# Substitutions in a nanobody against YceD

The target was the large ribosomal RNA subunit accumulation protein YceD from Tolumonas.

Target sequence: MQKVKLPIKIDPVRCAAKRLDYQGIVEAKHMPRLAESSKRIVGDIEATLSLFTDAQGLVVLQGTAEVTLIVECQRCSGEFEYHCKAAFSYTPLLKNTIEDELPESYELVELDENGEFDLNELLEDELILSMPIVAMHPEDECPMAGAQMTWGEINPADERPNPFAVLTSLKRK

Starting nanobody, numbered sequentially rather than by an antibody scheme: QVQLVESGGALVQPGGSLRLSCAASGFLFILYNSRWYRQAPGKEREWVAGMRRFSGSTSYEDSVKGRFTISRDDARNTVYLQMNSLKPEDTAVYYCNVRRKDSYWGQGTQVTVSS

Folding the sequences together gives this model.
């Protein structure tokens, strides 16, 4: 059975009023930043979304996204498949939104002139955030398990396609 | 630990321009959705502009669209608000905000548009 393509733009207020649920795909061609953060994307992104109004009266977009990526092992430089998964909860920024009163689990998303947001951008951001800071094979599958890195031959900027490389160097100060 | 420091607020004439800065320590702007808000005396704080983490996609409140530009310098870990064609109704304290789980605010910087 063919998987349903998800809409690119969503009006979260209208969809929440209808309590819509989505299950489908986003084509990999819509994920250029995710592709740059890995060696390549295998197949398409699979996502689920639920839009509803919570007990506080907030509009909620809640969902998951999954994709298989090819990434470079930082131990052996070989490529391997990484199964990337993200879960998220968003609430749209509306005129009556009070930032400090939002639940900690909710992220904010701004809406455009039509009251819509870009689902591809949201999913891509969540998947990039869920990528490993340092990608490695499982130890029992890596030909260089236990190998010692050689000094002076490593360029961290060149070996860090992951946007989290900056976090690693900053160390949660 | 986590700090946001706004600067660049000033008194300007209508039609003038200002550039506000928000320098961060204790976190990186590229990992967080960031926003500018403003609050005029006696009024509620209102959203002005936003920038998405990673992509840097921007959005603006209708009254500032076309006049204000939010931008991010990842090397300096700083977010900016370029404000052009300023009007008296833009007079407010401007706040930098980031959100991931909790919200963090700067102290604010005063912008006054008056002849």
């Amino acid at each position: 059975m063919q998987k349903v393509k998800l809409p690119i733009k969503i009006d979260p207020v209208r969809c929440a009023a209808k309590r819509l649920d989505y299950q489908g795909i986003v084509e990999a061609k819509h994920m250029p930043r995710l592709a740059e953060s890995s060696k390549r994307i295998v197949g398409d992104i699979e996502a689920t979304l639920s839009l509803f109004t919570d007990a506080q009266g907030l509009v909620v977009l809640q969902g998951t996204a999954e994709v298989t990526l090819i990434v470079e092992c930082q131990r052996c430089s070989g490529e391997f498949e990484y199964h990337c998964k993200a879960a998220f909860s968003y609430t749209p920024l509306l005129k009556n939104t009070i930032e400090d009163e939002l639940p900690e689990s909710y992220e904010l998303v701004e809406l455009d002139e039509n009251g819509e947001f870009d689902l591809n951008e949201l999913l891509e951001d969540e998947l990039i955030l869920s990528m490993p800071i340092v990608a490695m094979h499982p130890e029992d599958e890596c030909p260089m398990a236990g190998a010692q890195m050689t000094w002076g031959e490593i360029n961290p900027a060149d070996e860090r396609p992951n946007p989290f490389a900056v976090l690693t160097s900053l160390k949660r100060k | 630990q986590v700090q946001l420091v706004e600067s660049g607020g000033a008194l300007v004439q209508p039609g003038g321009s200002l550039r506000l800065s928000c320098a961060a320590s204790g976190f990186l702007f590229i990992l967080y959705n960031s926003r500018w808000y403003r609050q005029a005396p006696g009024k509620e704080r209102e959203w002005v502009a936003g920038m998405r983490r990673f992509s840097g996609s921007t959005s603006y409140e209708d009254s500032v669209k076309g006049r204000f530009t939010i931008s991010r310098d990842d090397a300096r870990n700083t977010v900016y608000l370029q404000m052009n064609s300023l009007k008296p109704e833009d007079t407010a304290v401007y706040y930098c905000n980031v959100r991931r789980k909790d919200s963090y605010w700067g102290q604010g910087t005063q912008v006054t548009v008056s002849s």

No binding was measured, and every structure and outcome here is a computed prediction.

Design 1. S57L replaced a CDR2 serine that hydrogen-bonded to Glu121, on a target helix. It yielded a binder predicted to grip the target less firmly than the starting nanobody, which remained the current lead. Leucine only grazed Glu121, and losing the hydroxyl that had paired with this carboxylate was the likely cost.

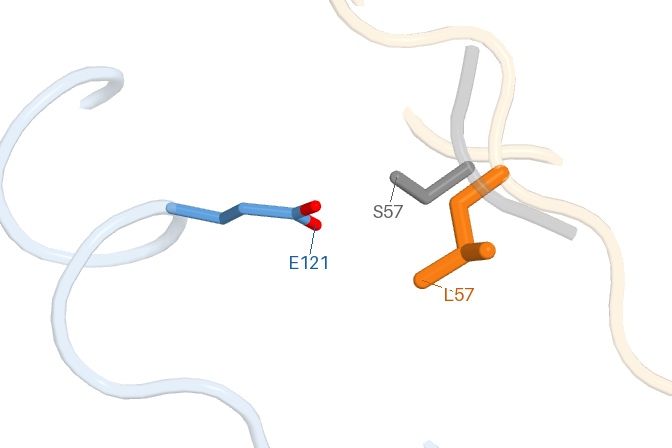
S57L beside target Glu121, with the old side chain in gray, the new one in orange and target residues in blue. Each close-up shows one of several predicted models, with close polar atoms joined by dashes; the text follows the consensus of the predictions, so the two can differ.

Design 2. N97P and R99T both fell in CDR3. Asn97 had grazed target Glu99, while Arg99 formed a salt bridge with it and hydrogen-bonded to the target backbone at Glu99, Leu102, Pro103 and Tyr106. The variant was expected to show much weaker binding than the current lead and was dropped. No reliable pose emerged. Threonine was probably too short to replace the arginine's network, though proline could also have distorted the loop.

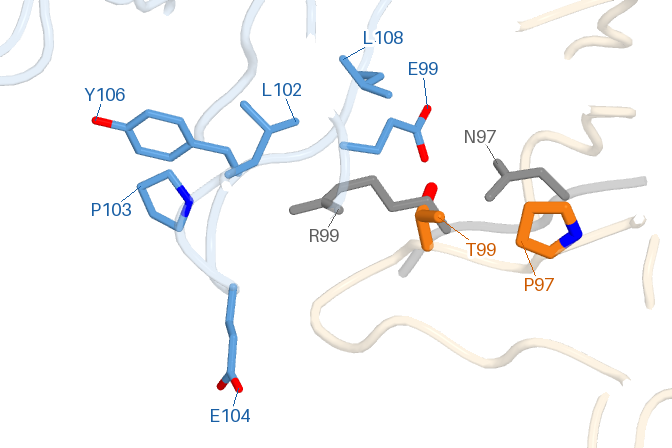
R99T and N97P with target Glu99, Leu102, Pro103 and Tyr106.

Design 3. R53D reversed the charge of a CDR2 residue that hydrogen-bonded to target Tyr90 and formed a salt bridge with Glu126. According to the prediction, it made the binder worse at holding the target, and the current lead stood. Asp53 lay against target Asp125, so repulsion from this acidic helix probably outweighed the few contacts gained elsewhere.

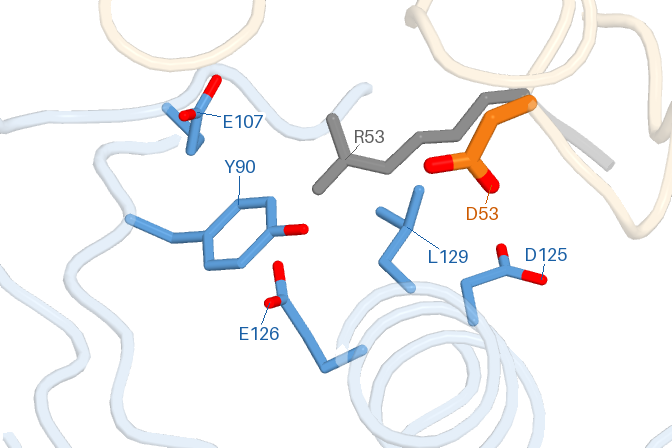
R53D with target Tyr90, Asp125 and Glu126.

Design 4. S57T altered the serine hydrogen-bonded to target Glu121. The resulting binder was predicted to grip the target more firmly and became the current lead. Threonine kept the bond, and binder Phe54 gained contact with target Phe164. Unlike leucine, threonine retained a hydroxyl, and its branching may have steadied the loop.

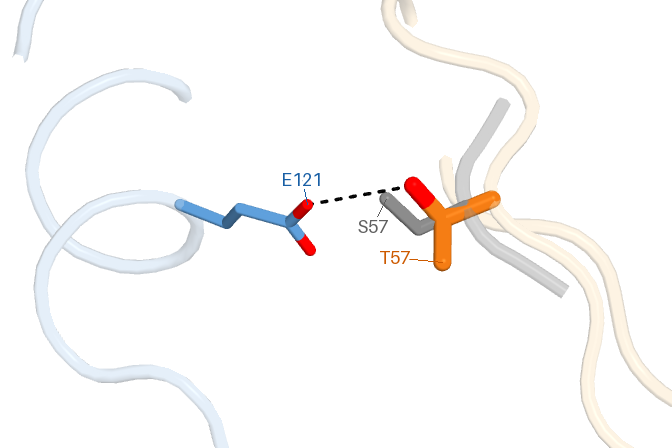
S57T beside target Glu121.

Design 5. I30W, R53N and N97K touched all three CDRs. In the current lead, Ile30 had no lasting target contact, Arg53 paired with target Glu107 and rested on Asp125 and Leu129, and Asn97 grazed target Glu99. Binding was expected to be far weaker, and none of the substitutions was kept. The model could not place the binder with confidence, leaving no contacts from which to assign a cause.

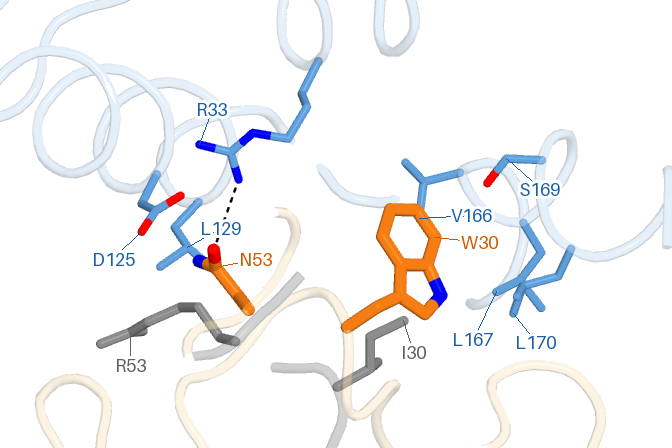
R53N and I30W with target Asp125, Leu129, Leu167 and Leu170.

Design 6. R35H, R99Y and D102L were combined. Arg35 in CDR1 had hydrogen-bonded to the backbone of target Leu108 and paired with Glu110, Arg99 held the target's Glu99 to Tyr106 stretch, and Asp102 sat near target Glu104. The prediction made this binder much worse at holding the target, so the current lead was unchanged. No dependable pose was found. Removing two arginines from an acidic surface plausibly did the damage, although neither was tested alone.

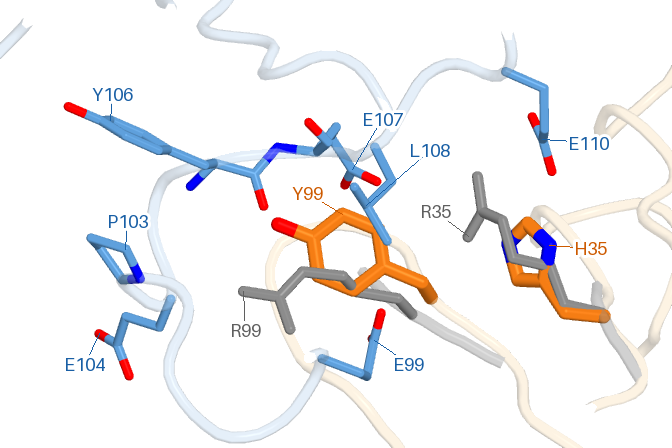
R99Y and R35H, laid onto the earlier design's pose, with target Glu99, Tyr106, Leu108 and Glu110.

Design 7. D102G removed the CDR3 carboxylate that sat close to Glu104 in a target loop. It yielded a binder modelled to grip more firmly than the current lead, and was carried forward with S57T. Gly102 made a backbone-to-backbone hydrogen bond with target Glu104. Relief of charge repulsion, together with glycine's flexibility, probably let the loops approach.

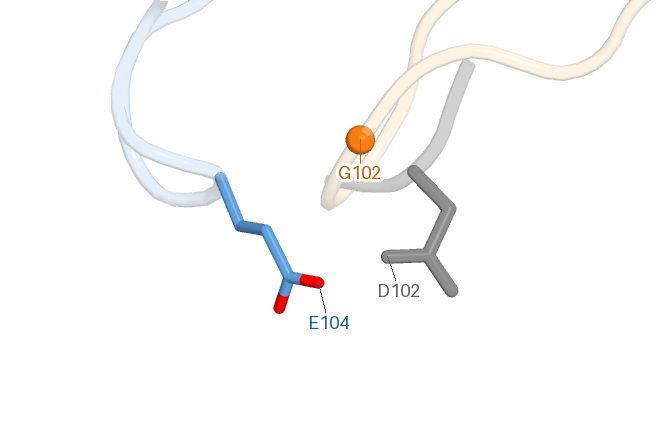
D102G beside target Glu104.

Design 8. F54W and T57S changed CDR2, where Phe54 lay against target Asp125, Ile128, Leu129 and Val166, and Thr57 bonded to target Glu121. The variant was expected to bind much more weakly than the current lead and was set aside. The pose shifted, Trp54 touched only target Arg33 and Ile128, and Ser57 had no lasting contact. The indole may have been too large for this patch, but the reversal of S57T probably contributed too.

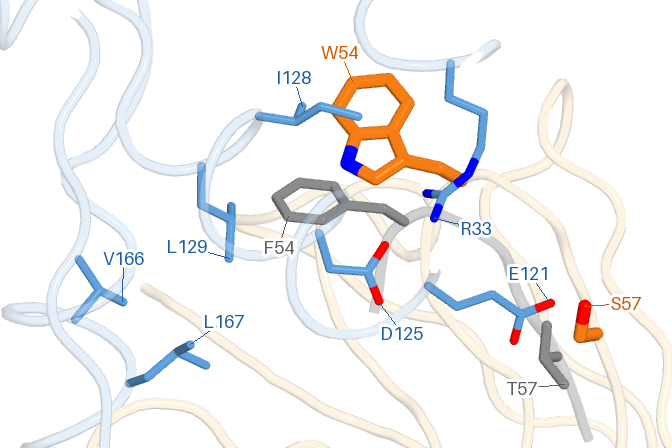
F54W and T57S with target Arg33, Glu121, Ile128 and Leu129.

Design 9. G50S and F54L replaced a CDR2 glycine that grazed target Glu110 and the phenylalanine lying on the target's Asp125 to Leu129 helix. According to the prediction, the pair made the binder better at holding the target, and this became the current lead. Ser50 hydrogen-bonded to Glu110, while Leu54 kept the helix contacts and gave up target Val166. The binder's Gly102 backbone bond was lost, and its Asn33 gained a hydrogen bond to target Glu107. Either the added hydroxyl or a closer fit by leucine could have accounted for the gain.

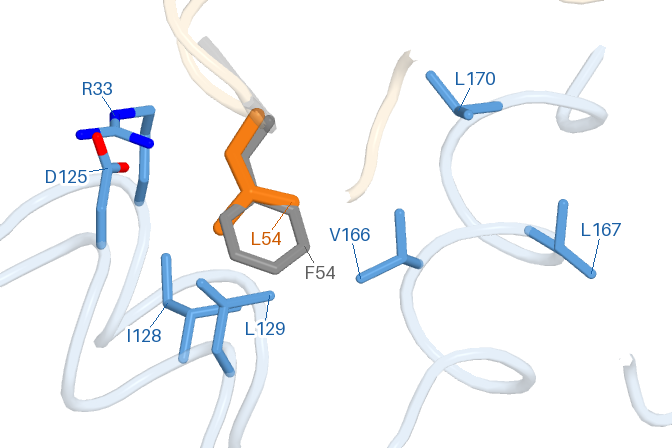
F54L with target Asp125, Ile128, Leu129 and Val166.

Design 10. Y32L, R52L and R99Y replaced a CDR1 tyrosine without lasting target contact, a CDR2 arginine resting on target Glu121, and the arginine bonded to the target backbone around Leu102. The binder was predicted to grip far less firmly than the current lead and was not kept. As in design 6, which also carried R99Y, no reliable pose emerged. Tyrosine probably could not replace the charge and multiple hydrogen bonds of Arg99, though the other substitutions may have shared the blame.

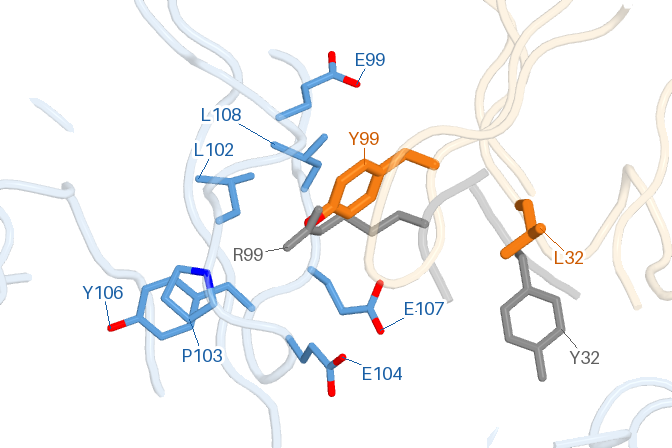
R99Y and Y32L with target Glu99, Leu102, Pro103 and Tyr106.

Design 11. S50R and R52D changed the serine bonded to target Glu110 and the arginine against target Glu121. Expected binding was much weaker, and the current lead stayed. The pose was too uncertain to read contacts from. Arginine may have crowded position 50, and aspartate at 52 would have faced an acidic helix.

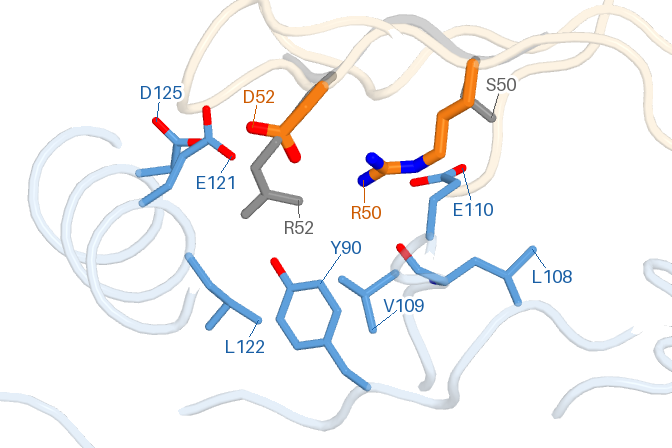
S50R and R52D, laid onto the earlier design's pose, with target Glu110, Glu121 and Asp125.

Design 12. Y32R, R52E and R100N replaced Tyr32 and CDR3 Arg100, neither in lasting contact with the target, and Arg52, which touched target Glu121. By the prediction, they made the binder far worse at holding the target, and all were discarded. In a shifted pose, Arg32 reached target Tyr90 and Glu126, but Glu52 sat near the like charge of target Glu110. Binder Ser55 and Thr57 both lost their bonds to target Glu121. The new negative charge may have helped displace CDR2.

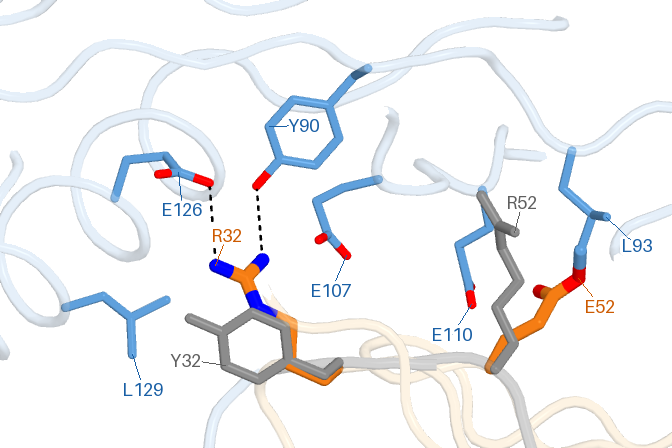
R52E and Y32R, with the old binder laid onto the new pose, near target Tyr90, Glu110 and Glu126.

Design 13. S50D and S55I replaced two CDR2 serines, hydrogen-bonded to target Glu110 and Glu121 respectively. They yielded a binder predicted to grip much less firmly than the current lead, which was retained. Asp50 pressed against Glu110, Ile55 touched target Arg33 and Glu121 without hydrogen bonding, and binder Arg35 lost its bond to the target backbone. The adjacent carboxylates were a likely cause, though isoleucine's bulk could have added to it.

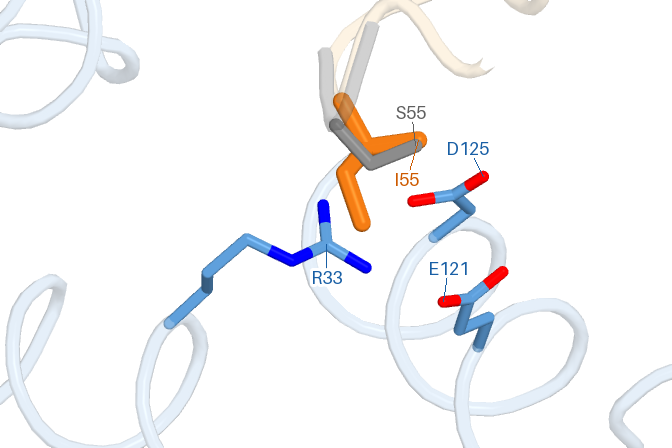
S55I with target Arg33, Glu121 and Asp125.

Design 14. R53V and R99K changed two arginines, the first bonded to target Tyr90 and Glu126, the second to target Glu99 and the nearby backbone. The variant was expected to bind on par with the current lead and did not replace it. Val53 rested on target Asp125 and Leu129, and Lys99 kept only the Tyr106 backbone bond and a contact with Glu107. Binder Arg52 took over the bond to Tyr90. That compensation, and lysine's retained positive charge, may explain why the losses were tolerated.

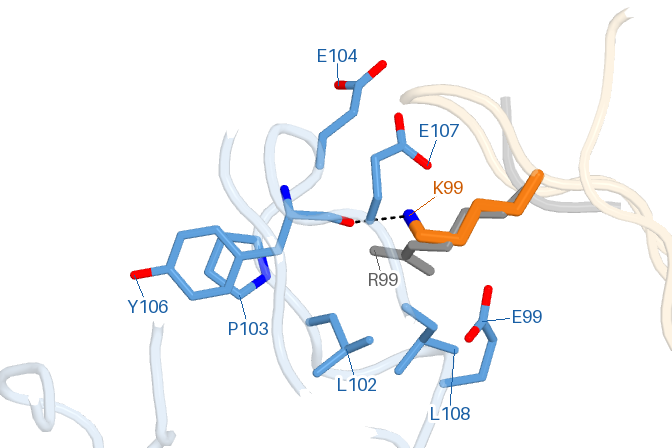
R99K with target Glu99, Tyr106 and Glu107.

Design 15. S55A removed a CDR2 hydroxyl bonded to target Glu121. According to the prediction, the binder was no better or worse at holding the target, and the current lead kept its serine. Alanine still touched Glu121, suggesting that this hydrogen bond contributed little.

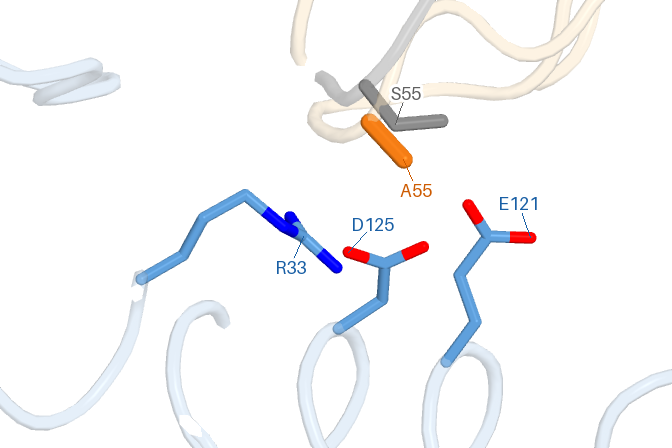
S55A with target Arg33, Glu121 and Asp125.

Design 16. N33S, S50G and R53P were made together. Asn33 in CDR1 had bonded to target Glu107, Ser50 to target Glu110, and Arg53 to target Tyr90 and Glu126. They yielded a binder predicted to grip more firmly, which became the current lead. Ser33 had no lasting contact, and Gly50 and Pro53 only brushed the target. However, binder Arg52 bonded to target Tyr90, and Ser55 switched its hydrogen bonding from target Glu121 to Asp125. Proline may have set CDR2 in a favorable shape, but the contacts did not clearly explain the gain, and no substitution was isolated.

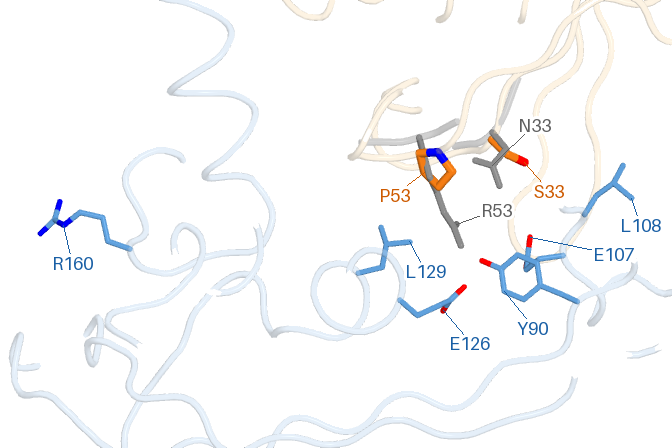
R53P and N33S with target Tyr90, Glu107, Glu126 and Leu129.

Design 16 was the best overall, with a confidently modelled interface and predicted binding far stronger than at the start. It carried N33S, R53P, F54L, S57T and D102G, with position 50 back at glycine.

Final sequence: QVQLVESGGALVQPGGSLRLSCAASGFLFILYSSRWYRQAPGKEREWVAGMRPLSGTTSYEDSVKGRFTISRDDARNTVYLQMNSLKPEDTAVYYCNVRRKGSYWGQGTQVTVSS

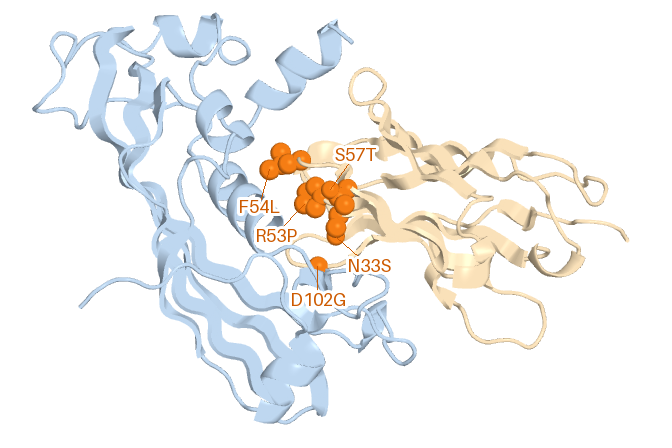
The final complex, with the target in pale blue, the binder in pale orange and side chains that differ from the start as orange spheres.

The predictions favored a binder that met this acidic surface with positive charges and hydrogen-bond donors. Binder Arg35 held target Leu108 and Glu110, and Arg52 held target Tyr90, Glu121 and Asp125. Arg99 bound target Glu99 and the neighboring backbone, with lysine tolerated there alongside R53V. The binder's framework also contributed, with Tyr37 and Trp105 at target Glu99 and Trp47 on target Leu93 and Glu110, though these were never varied.

Elsewhere on the binder, the predictions favored threonine at 57 facing target Glu121, a medium-sized hydrophobic residue at 54 on target Ile128 and Leu129, and glycine at 102 beside target Glu104. Small residues suited 50 and 55, and 53 accepted valine or proline in combination with other substitutions. The clearest thing to avoid was an acidic side chain facing the target's carboxylates, shown singly at 53 and 102 and suggested at 50 and 52. Leucine at 57 was also disfavored, as, in combined designs, were tryptophan at 54 and uncharged residues at 99.